# Substitutions in a nanobody against a STAS/SEC14 domain protein

The target is a STAS/SEC14 domain-containing protein from Chloroflexota.

Target sequence: MEYSIAPSDDGKYIILKVVGQFGRQQALQYHLEAHRMGRQMGIDRFLLDFSEGRNTDTVLRHYTFVSQDMRHPEINLDARIAMLVNPYDHSHDFIEAMLKHEGVDVALFYDVQAAVAFLNKA

Starting nanobody, numbered sequentially along the chain: QVQLVESGGGLVQAGGSLRLSCTASGRTLDDYGIAWFRQAPGKERDRVSAIDWGIGYTWYHDSVKGRFTISRDNAKNTVYLQMNSLKPEDTAVYYCAATLDFFNSDPRAVDYWGQGTQVTVSS

Modelled complex:
């Protein structure tokens, strides 16, 4: 598993890109790192690019990630979040639904232009 | 190895109902998801619905949500797909599938396939 975290060229959002297979513990680590960078730079918008990443954990571990790990106090749930995903990967449908129920401004995309447009809304 | 046997296919009028069954035999499916795929003539196999054997989490493709219900009977090693309000576009061969990669709807990620059962919905 490899990941990178950097601000966008225009400084308007943080880009997290994940490549390869990952699990719950790695997911918490890179989310915390991305949100810390956002806080340090005053950025509250995130592009989470999972289009080349894959989490093959059980359904229960996915549920635990959203219900417990994403409640970590360093994670900004008031942020706007775009998730870019592979069309065959439905793990983020599950995560999006749970986060939306919690009131997070999150949406799932298969196209990077649509994801960026969502993040740039006023 | 796992053997998957489908039943319950047939011919039905639009608006009708059918119930498909998939019985698994061989090994324990504790970590598997069981899914239904369908393939219409000239099309690829597309995932219709899935149920996680462990905690029973269900997934539905948007085209069938509200009309199809997936359920399981662990004692009988059987998964059911109740199909209501059937439409001609639901006509396809329906395949039962078992996978360790529950959230991945790519048919190439399927570990075991059934033989398929024909569902035909006439207008």
């Amino acid at each position: 598993m490899e990941y990178s975290i950097a601000p966008s060229d225009d400084g308007k959002y943080i880009i997290l890109k994940v490549v390869g297979q990952f699990g719950r513990q790695q997911a918490l680590q890179y989310h915390l790192e991305a949100h810390r960078m956002g806080r340090q730079m005053g950025i509250d918008r995130f592009l989470l690019d999972f289009s080349e990443g894959r989490n093959t954990d059980t359904v229960l571990r996915h549920y635990t990630f959203v219900s417990q790990d994403m409640r970590h106090p360093e994670i900004n749930l008031d942020a706007r979040i775009a998730m870019l995903v592979n069309p065959y990967d439905h793990s983020h449908d599950f995560i999006e639904a749970m986060l939306k129920h919690e009131g997070v401004d999150v949406a799932l995309f298969y196209d990077v232009q649509a994801a960026v447009a969502f993040l740039n809304k006023a | 190895q796992v053997q998957l046997v489908e039943s319950g296919g047939g011919l039905v009028q639009a608006g009708g109902s059918l119930r498909l069954s998939c019985t698994a035999s061989g090994r324990t499916l504790d970590d598997y998801g069981i899914a239904w795929f369908r393939q219409a003539p000239g099309k690829e196999r597309d995932r219709v619905s899935a149920i996680d054997w462990g905690i029973g989490y269900t997934w539905y493709h948007d085209s069938v949500k509200g009309r199809f219900t997936i359920s399981r009977d662990n004692a009988k090693n059987t998964v059911y797909l109740q199909m209501n309000s059937l439409k001609p576009e639901d006509t396809a061969v329906y395949y039962c599938a078992a996978t360790l990669d529950f959230f991945n709807s790519d048919p190439r990620a399927v570990d075991y396939w059934g033989q398929g059962t024909q569902v035909t919905v006439s207008s």

All structures and outcomes here come from computed predictions, and none from measurement.

## 1. Y57T

In CDR2, binder Tyr57 rests against target Val59 and Phe94. Going by predicted binding, is Y57T one to keep or toss?

Either, since it is about level, and the starting design stays the reference. Threonine retains the Val59 contact but loses Phe94, which suggests that reaching Phe94 from here adds little.

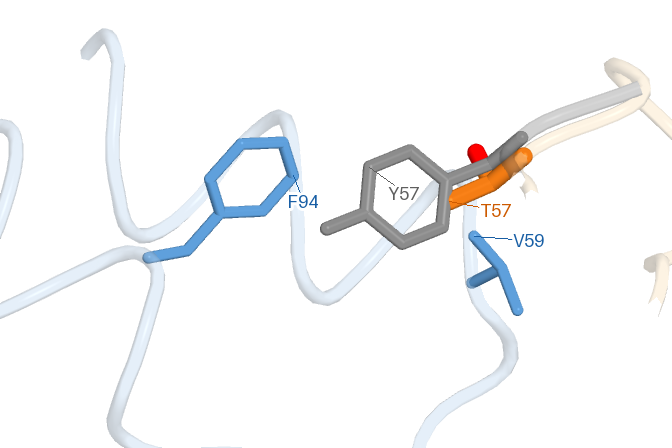
Y57T beside target Val59 and Phe94, with the old side chain gray, the new one orange and target residues blue. In every panel, a dashed line is a polar contact in that particular model; the text counts only contacts that most of the models share.

## 2. I55F, F103Y and N104V

Binder Ile55 touches target Val59. In CDR3, Phe103 meets target Val59, His62, His90, Ser91 and Phe94, while Asn104 grazes target Arg54 and Tyr88. Do I55F, F103Y and N104V together gain affinity?

No, predicted affinity falls. The mutant has no reliable bound position. The larger side chains at 55 and 103 may crowd the interface, but no substitution can be singled out.

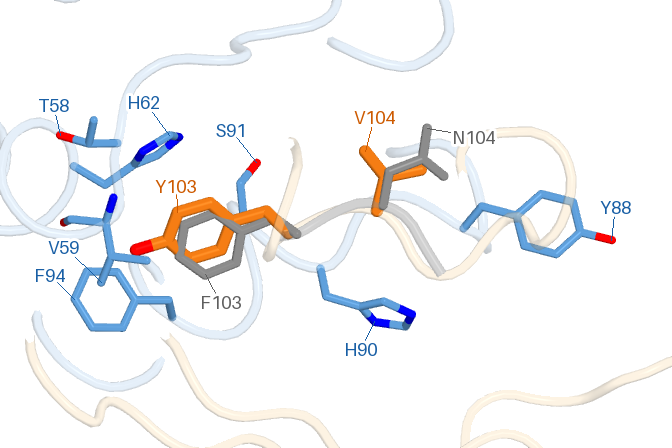
F103Y and N104V laid onto the reference pose, with target Thr58, Val59, His62, Tyr88, His90, Ser91 and Phe94.

## 3. F103K

Besides its packing, binder Phe103 shares a backbone hydrogen bond with target His90. In which direction, if any, does F103K move binding?

Downward, in the prediction, and the new contacts are uncertain. A flexible, positively charged chain is probably a poor replacement for a ring lying against target Val59 and Phe94.

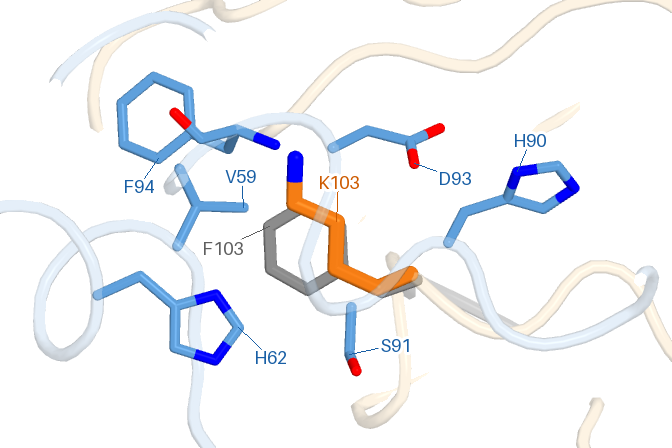
F103K with target Val59, His62, His90, Ser91, Asp93 and Phe94.

## 4. D106E

Binder Asp106 lies against target Tyr88. Is the D106E mutant predicted to be the better binder?

No, it is comparable, so the reference stands. Glutamate touches the same tyrosine with the same charge, and its extra length appears to matter little.

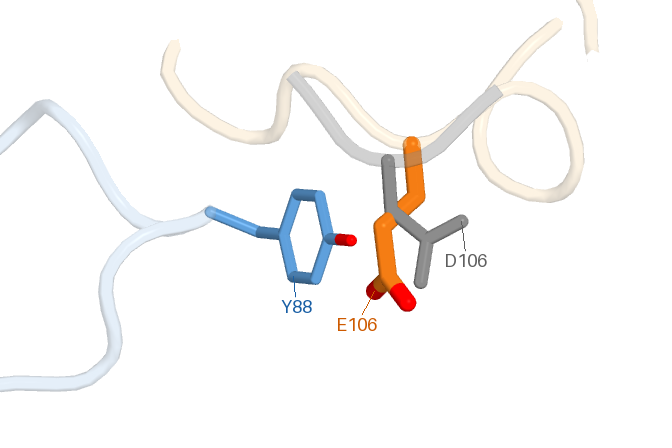
D106E beside target Tyr88.

## 5. D31E, G33A and G54L

Binder Asp31 and Gly33 in CDR1 and Gly54 in CDR2 make no lasting target contact. After D31E, G33A and G54L, how well does the nanobody bind?

It is expected to bind less well, and its placement becomes uncertain. Direct contacts do not explain this, though replacing glycines could disturb the shape of the loops.

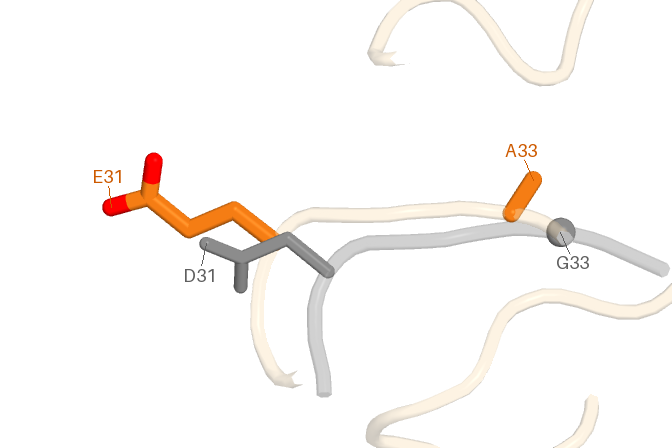
D31E and G33A, with no target residue close enough to draw.

## 6. F103H, N104Y and D106E

Binder Phe103 sits among target Val59, His62, His90, Ser91 and Phe94. Binder Asn104 skims target Arg54 and Tyr88, and Asp106 also meets that tyrosine. Keep or toss F103H, N104Y and D106E?

Keep: predicted binding improves, and this mutant becomes the reference. His103 gives up Val59 and Phe94, retains His62, Ser91 and the backbone bond to His90, and adds a hydrogen bond to the backbone of target Asp57. Tyr104 spreads across target Arg54, Tyr88, Asp89 and Ser91 and hydrogen-bonds to the backbone of target Asn55. Glu106 still touches Tyr88.

Rings that both pack and hydrogen-bond plausibly suit these polar target loops. D106E alone is neutral, which hints at the other two substitutions without isolating either.

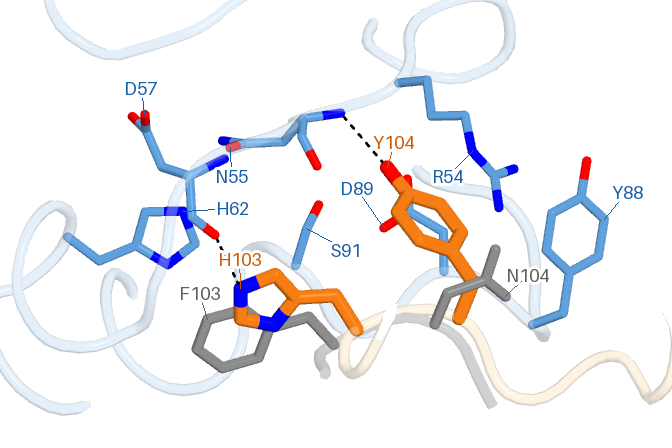
F103H and N104Y with target Arg54, Asn55, Asp57, His62, Tyr88, Asp89 and Ser91.

## 7. D52I

Binder Asp52, in CDR2, contacts target Val59. Is D52I a gain-of-affinity substitution?

No, predicted affinity drops sharply, and no dependable complex emerges. Although isoleucine seems a natural partner for valine, its branched shape may not fit, or aspartate may be supporting the loop.

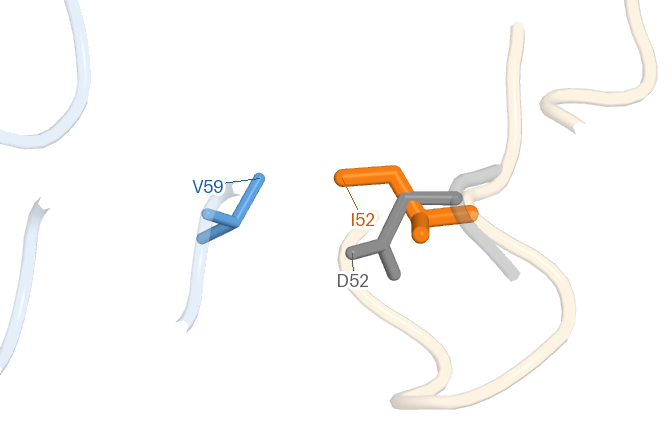
D52I laid onto the reference pose beside target Val59.

## 8. D101E, H103K and Y104P

Binder Asp101 forms a salt bridge with target Arg54, while binder His103 and Tyr104 bond to the target backbone at Asp57 and Asn55. Which way does binding go with D101E, H103K and Y104P?

Steeply downward, as computed, leaving no trustworthy contacts. Lysine and proline remove two aromatic rings, and proline also constrains the backbone. Either could be costly, but the three effects cannot be separated here.

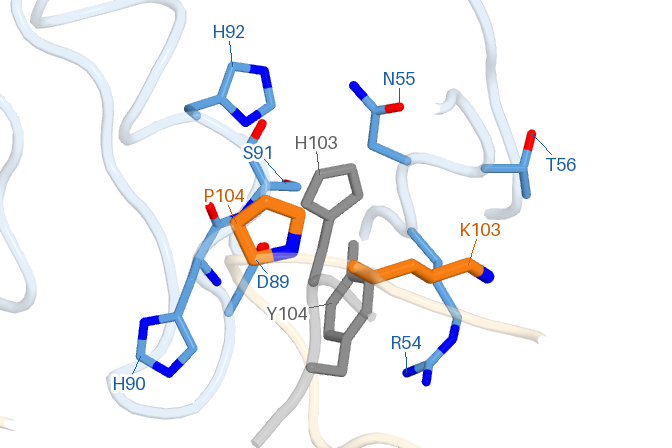
H103K and Y104P laid onto the reference pose, with target Arg54, Asn55, Thr56, Asp89, His90, Ser91 and His92.

## 9. I55L, Y57K and W59F

Binder Ile55 and Tyr57 cover target Val59, with Tyr57 also reaching target Phe94. Binder Trp59 leans on target His90 and hydrogen-bonds to it. Is the I55L, Y57K and W59F mutant predicted to bind better?

No, far worse, with no settled pose. Lysine brings charge to a hydrophobic patch and phenylalanine lacks tryptophan's hydrogen-bond donor, so several losses may combine.

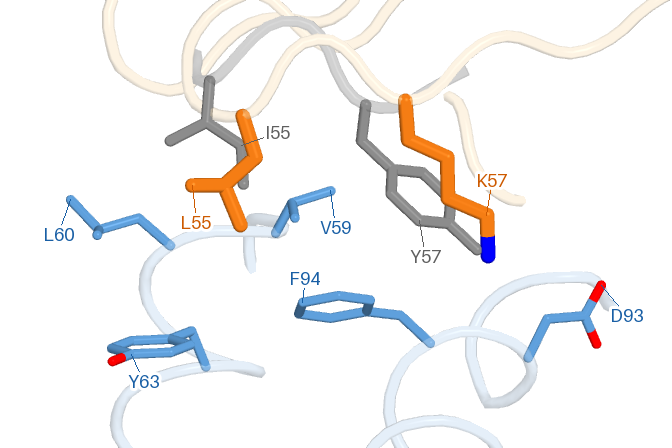
I55L and Y57K with target Val59, Leu60, Tyr63, Asp93 and Phe94.

## 10. D52T

Binder Asp52 sits against target Val59. How well does the nanobody bind after D52T?

Much less well, the prediction says, and it cannot be placed reliably. Threonine is polar, but like isoleucine it is uncharged and branches near the backbone. The position therefore seems to need aspartate's charge or shape.

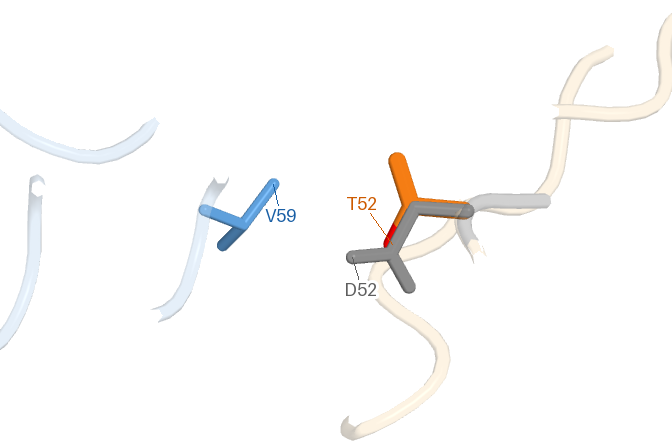
D52T laid onto the reference pose beside target Val59.

## 11. H103R

Binder His103 touches target His62 and Ser91 and bonds to the target backbone at Asp57 and His90. Should H103R be kept or tossed?

Tossed: modelled binding worsens greatly, and the pose is unresolved. Taken with the lysine mutants, this suggests that the site prefers a compact ring to a long, positive side chain.

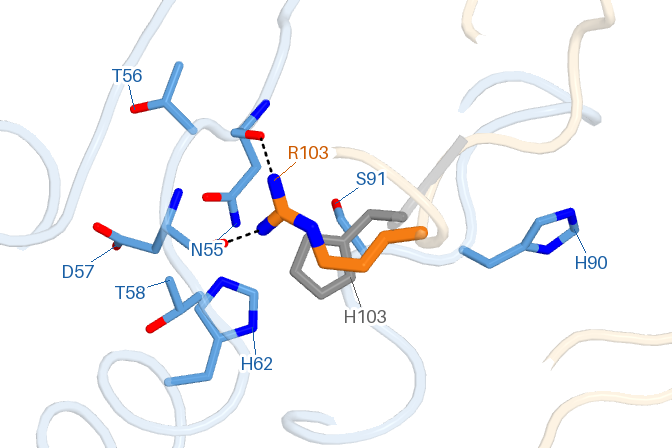
H103R with target Asn55, Thr56, Asp57, Thr58, His62, His90 and Ser91.

## 12. W53E

Binder Trp53, in CDR2, has no consistent contact with the target. Does W53E raise affinity?

Yes, predicted affinity rises greatly, and this mutant becomes the reference. Glu53 only brushes target Thr58, too little to explain the gain. Removing a bulky ring or adding a charge might help the loop settle.

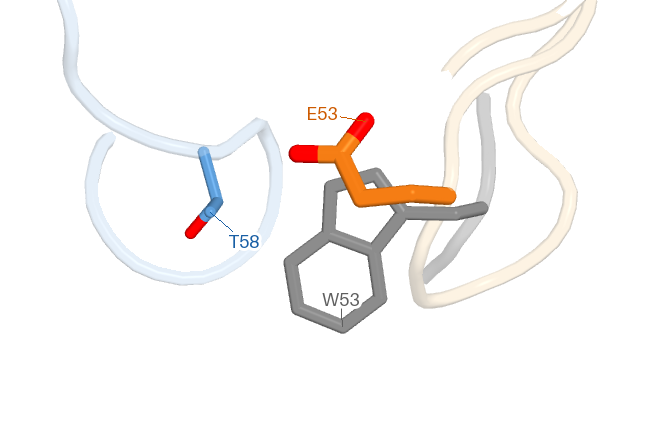
W53E beside target Thr58.

## 13. Y57W, F102R and S105F

Binder Tyr57 contacts target Val59 and Phe94, and binder Phe102 meets the same valine. Binder Ser105 hydrogen-bonds to target Tyr88 and His90. In which direction do Y57W, F102R and S105F shift binding?

Far downward in the prediction, with no convincing bound arrangement. Added bulk, charge beside Val59 and loss of the serine hydroxyl are all possible causes.

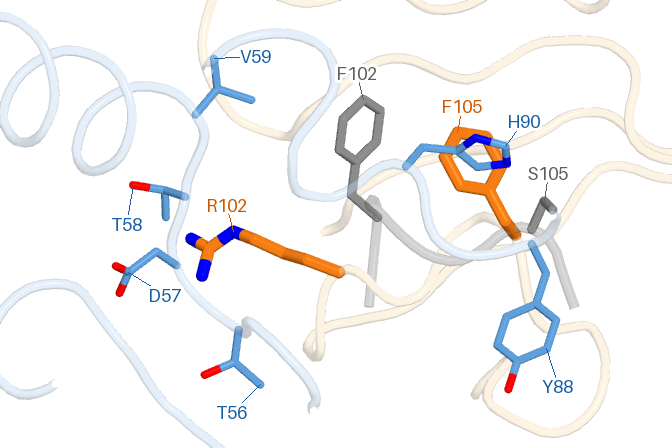
F102R and S105F laid onto the reference pose, with target Thr56, Asp57, Thr58, Val59, Tyr88 and His90.

## 14. S105A

Binder Ser105 pairs its backbone with that of target Tyr88, while its hydroxyl bonds to the Tyr88 backbone and to target His90. Is S105A predicted to make a better binder?

No, a much worse one, whose position is uncertain. Alanine removes only the hydroxyl, so that group's hydrogen bonds probably help anchor CDR3.

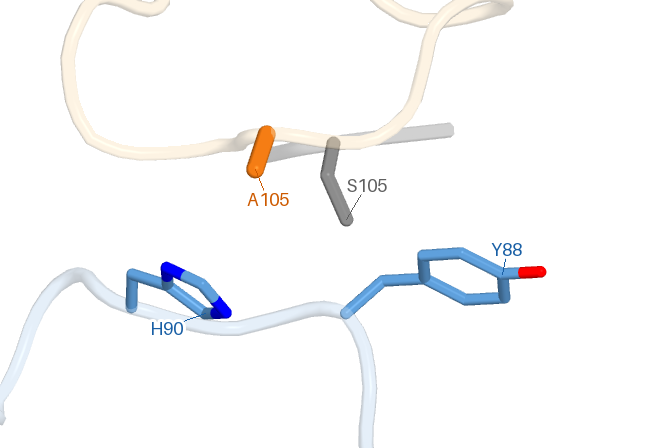
S105A with target Tyr88 and His90.

## 15. D101E

Binder Asp101 pairs its charge with target Arg54. After D101E alone, how well does the nanobody bind?

It is expected to bind better, and the substitution is carried forward. Glu101 keeps the salt bridge, perhaps with better geometry from its longer reach. The loss in mutant 8 thus more likely comes from its other substitutions, although the reference has since changed.

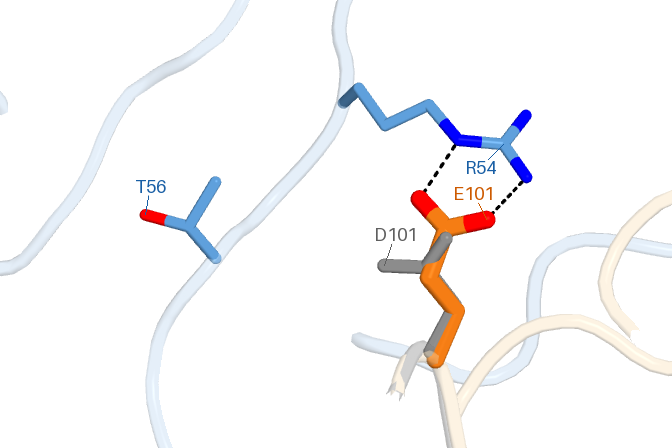
D101E with target Arg54 and Thr56.

## What this target wants from a binder

The best design carries W53E, D101E, F103H, N104Y and D106E. Its interface is modelled with confidence, and it is predicted to bind far better than the start.

Final sequence: QVQLVESGGGLVQAGGSLRLSCTASGRTLDDYGIAWFRQAPGKERDRVSAIDEGIGYTWYHDSVKGRFTISRDNAKNTVYLQMNSLKPEDTAVYYCAATLEFHYSEPRAVDYWGQGTQVTVSS

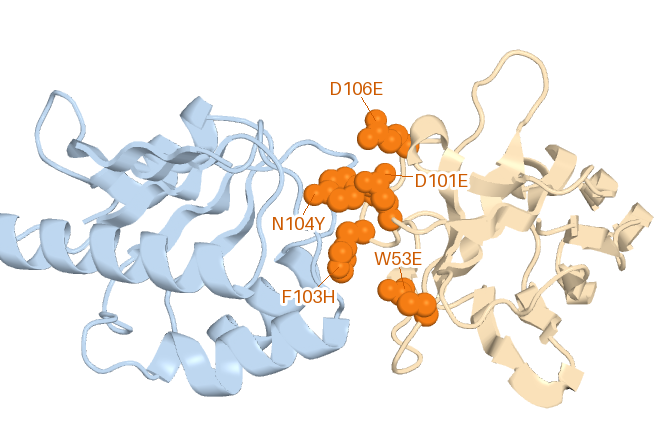
The whole final complex, with the target pale blue, the binder pale orange and side chains that differ from the start as orange spheres.

The predictions favor a CDR3 that hydrogen-bonds to the backbone of the target's loops, using histidine at 103, tyrosine at 104 and the small hydroxyl of serine at 105. They also favor acidic side chains near target Arg54, which forms salt bridges with binder Glu101 and Glu106 in the final complex.

Around target Val59, the favored design keeps the binder's Asp52 and the nonpolar surfaces of Ile55, Tyr57 and Phe102, though threonine is tolerated at 57 in the starting design. Binder Trp59 holds target His90, and glutamate is strongly preferred to tryptophan at binder position 53 despite scant contact.

The predictions argue against lysine or arginine at 103, isoleucine or threonine at 52, and removing the hydroxyl at 105. Proline at 104, positive charge at 57 or 102, and replacing the glycines at 33 and 54 also warrant caution, though that evidence comes only from combined substitutions.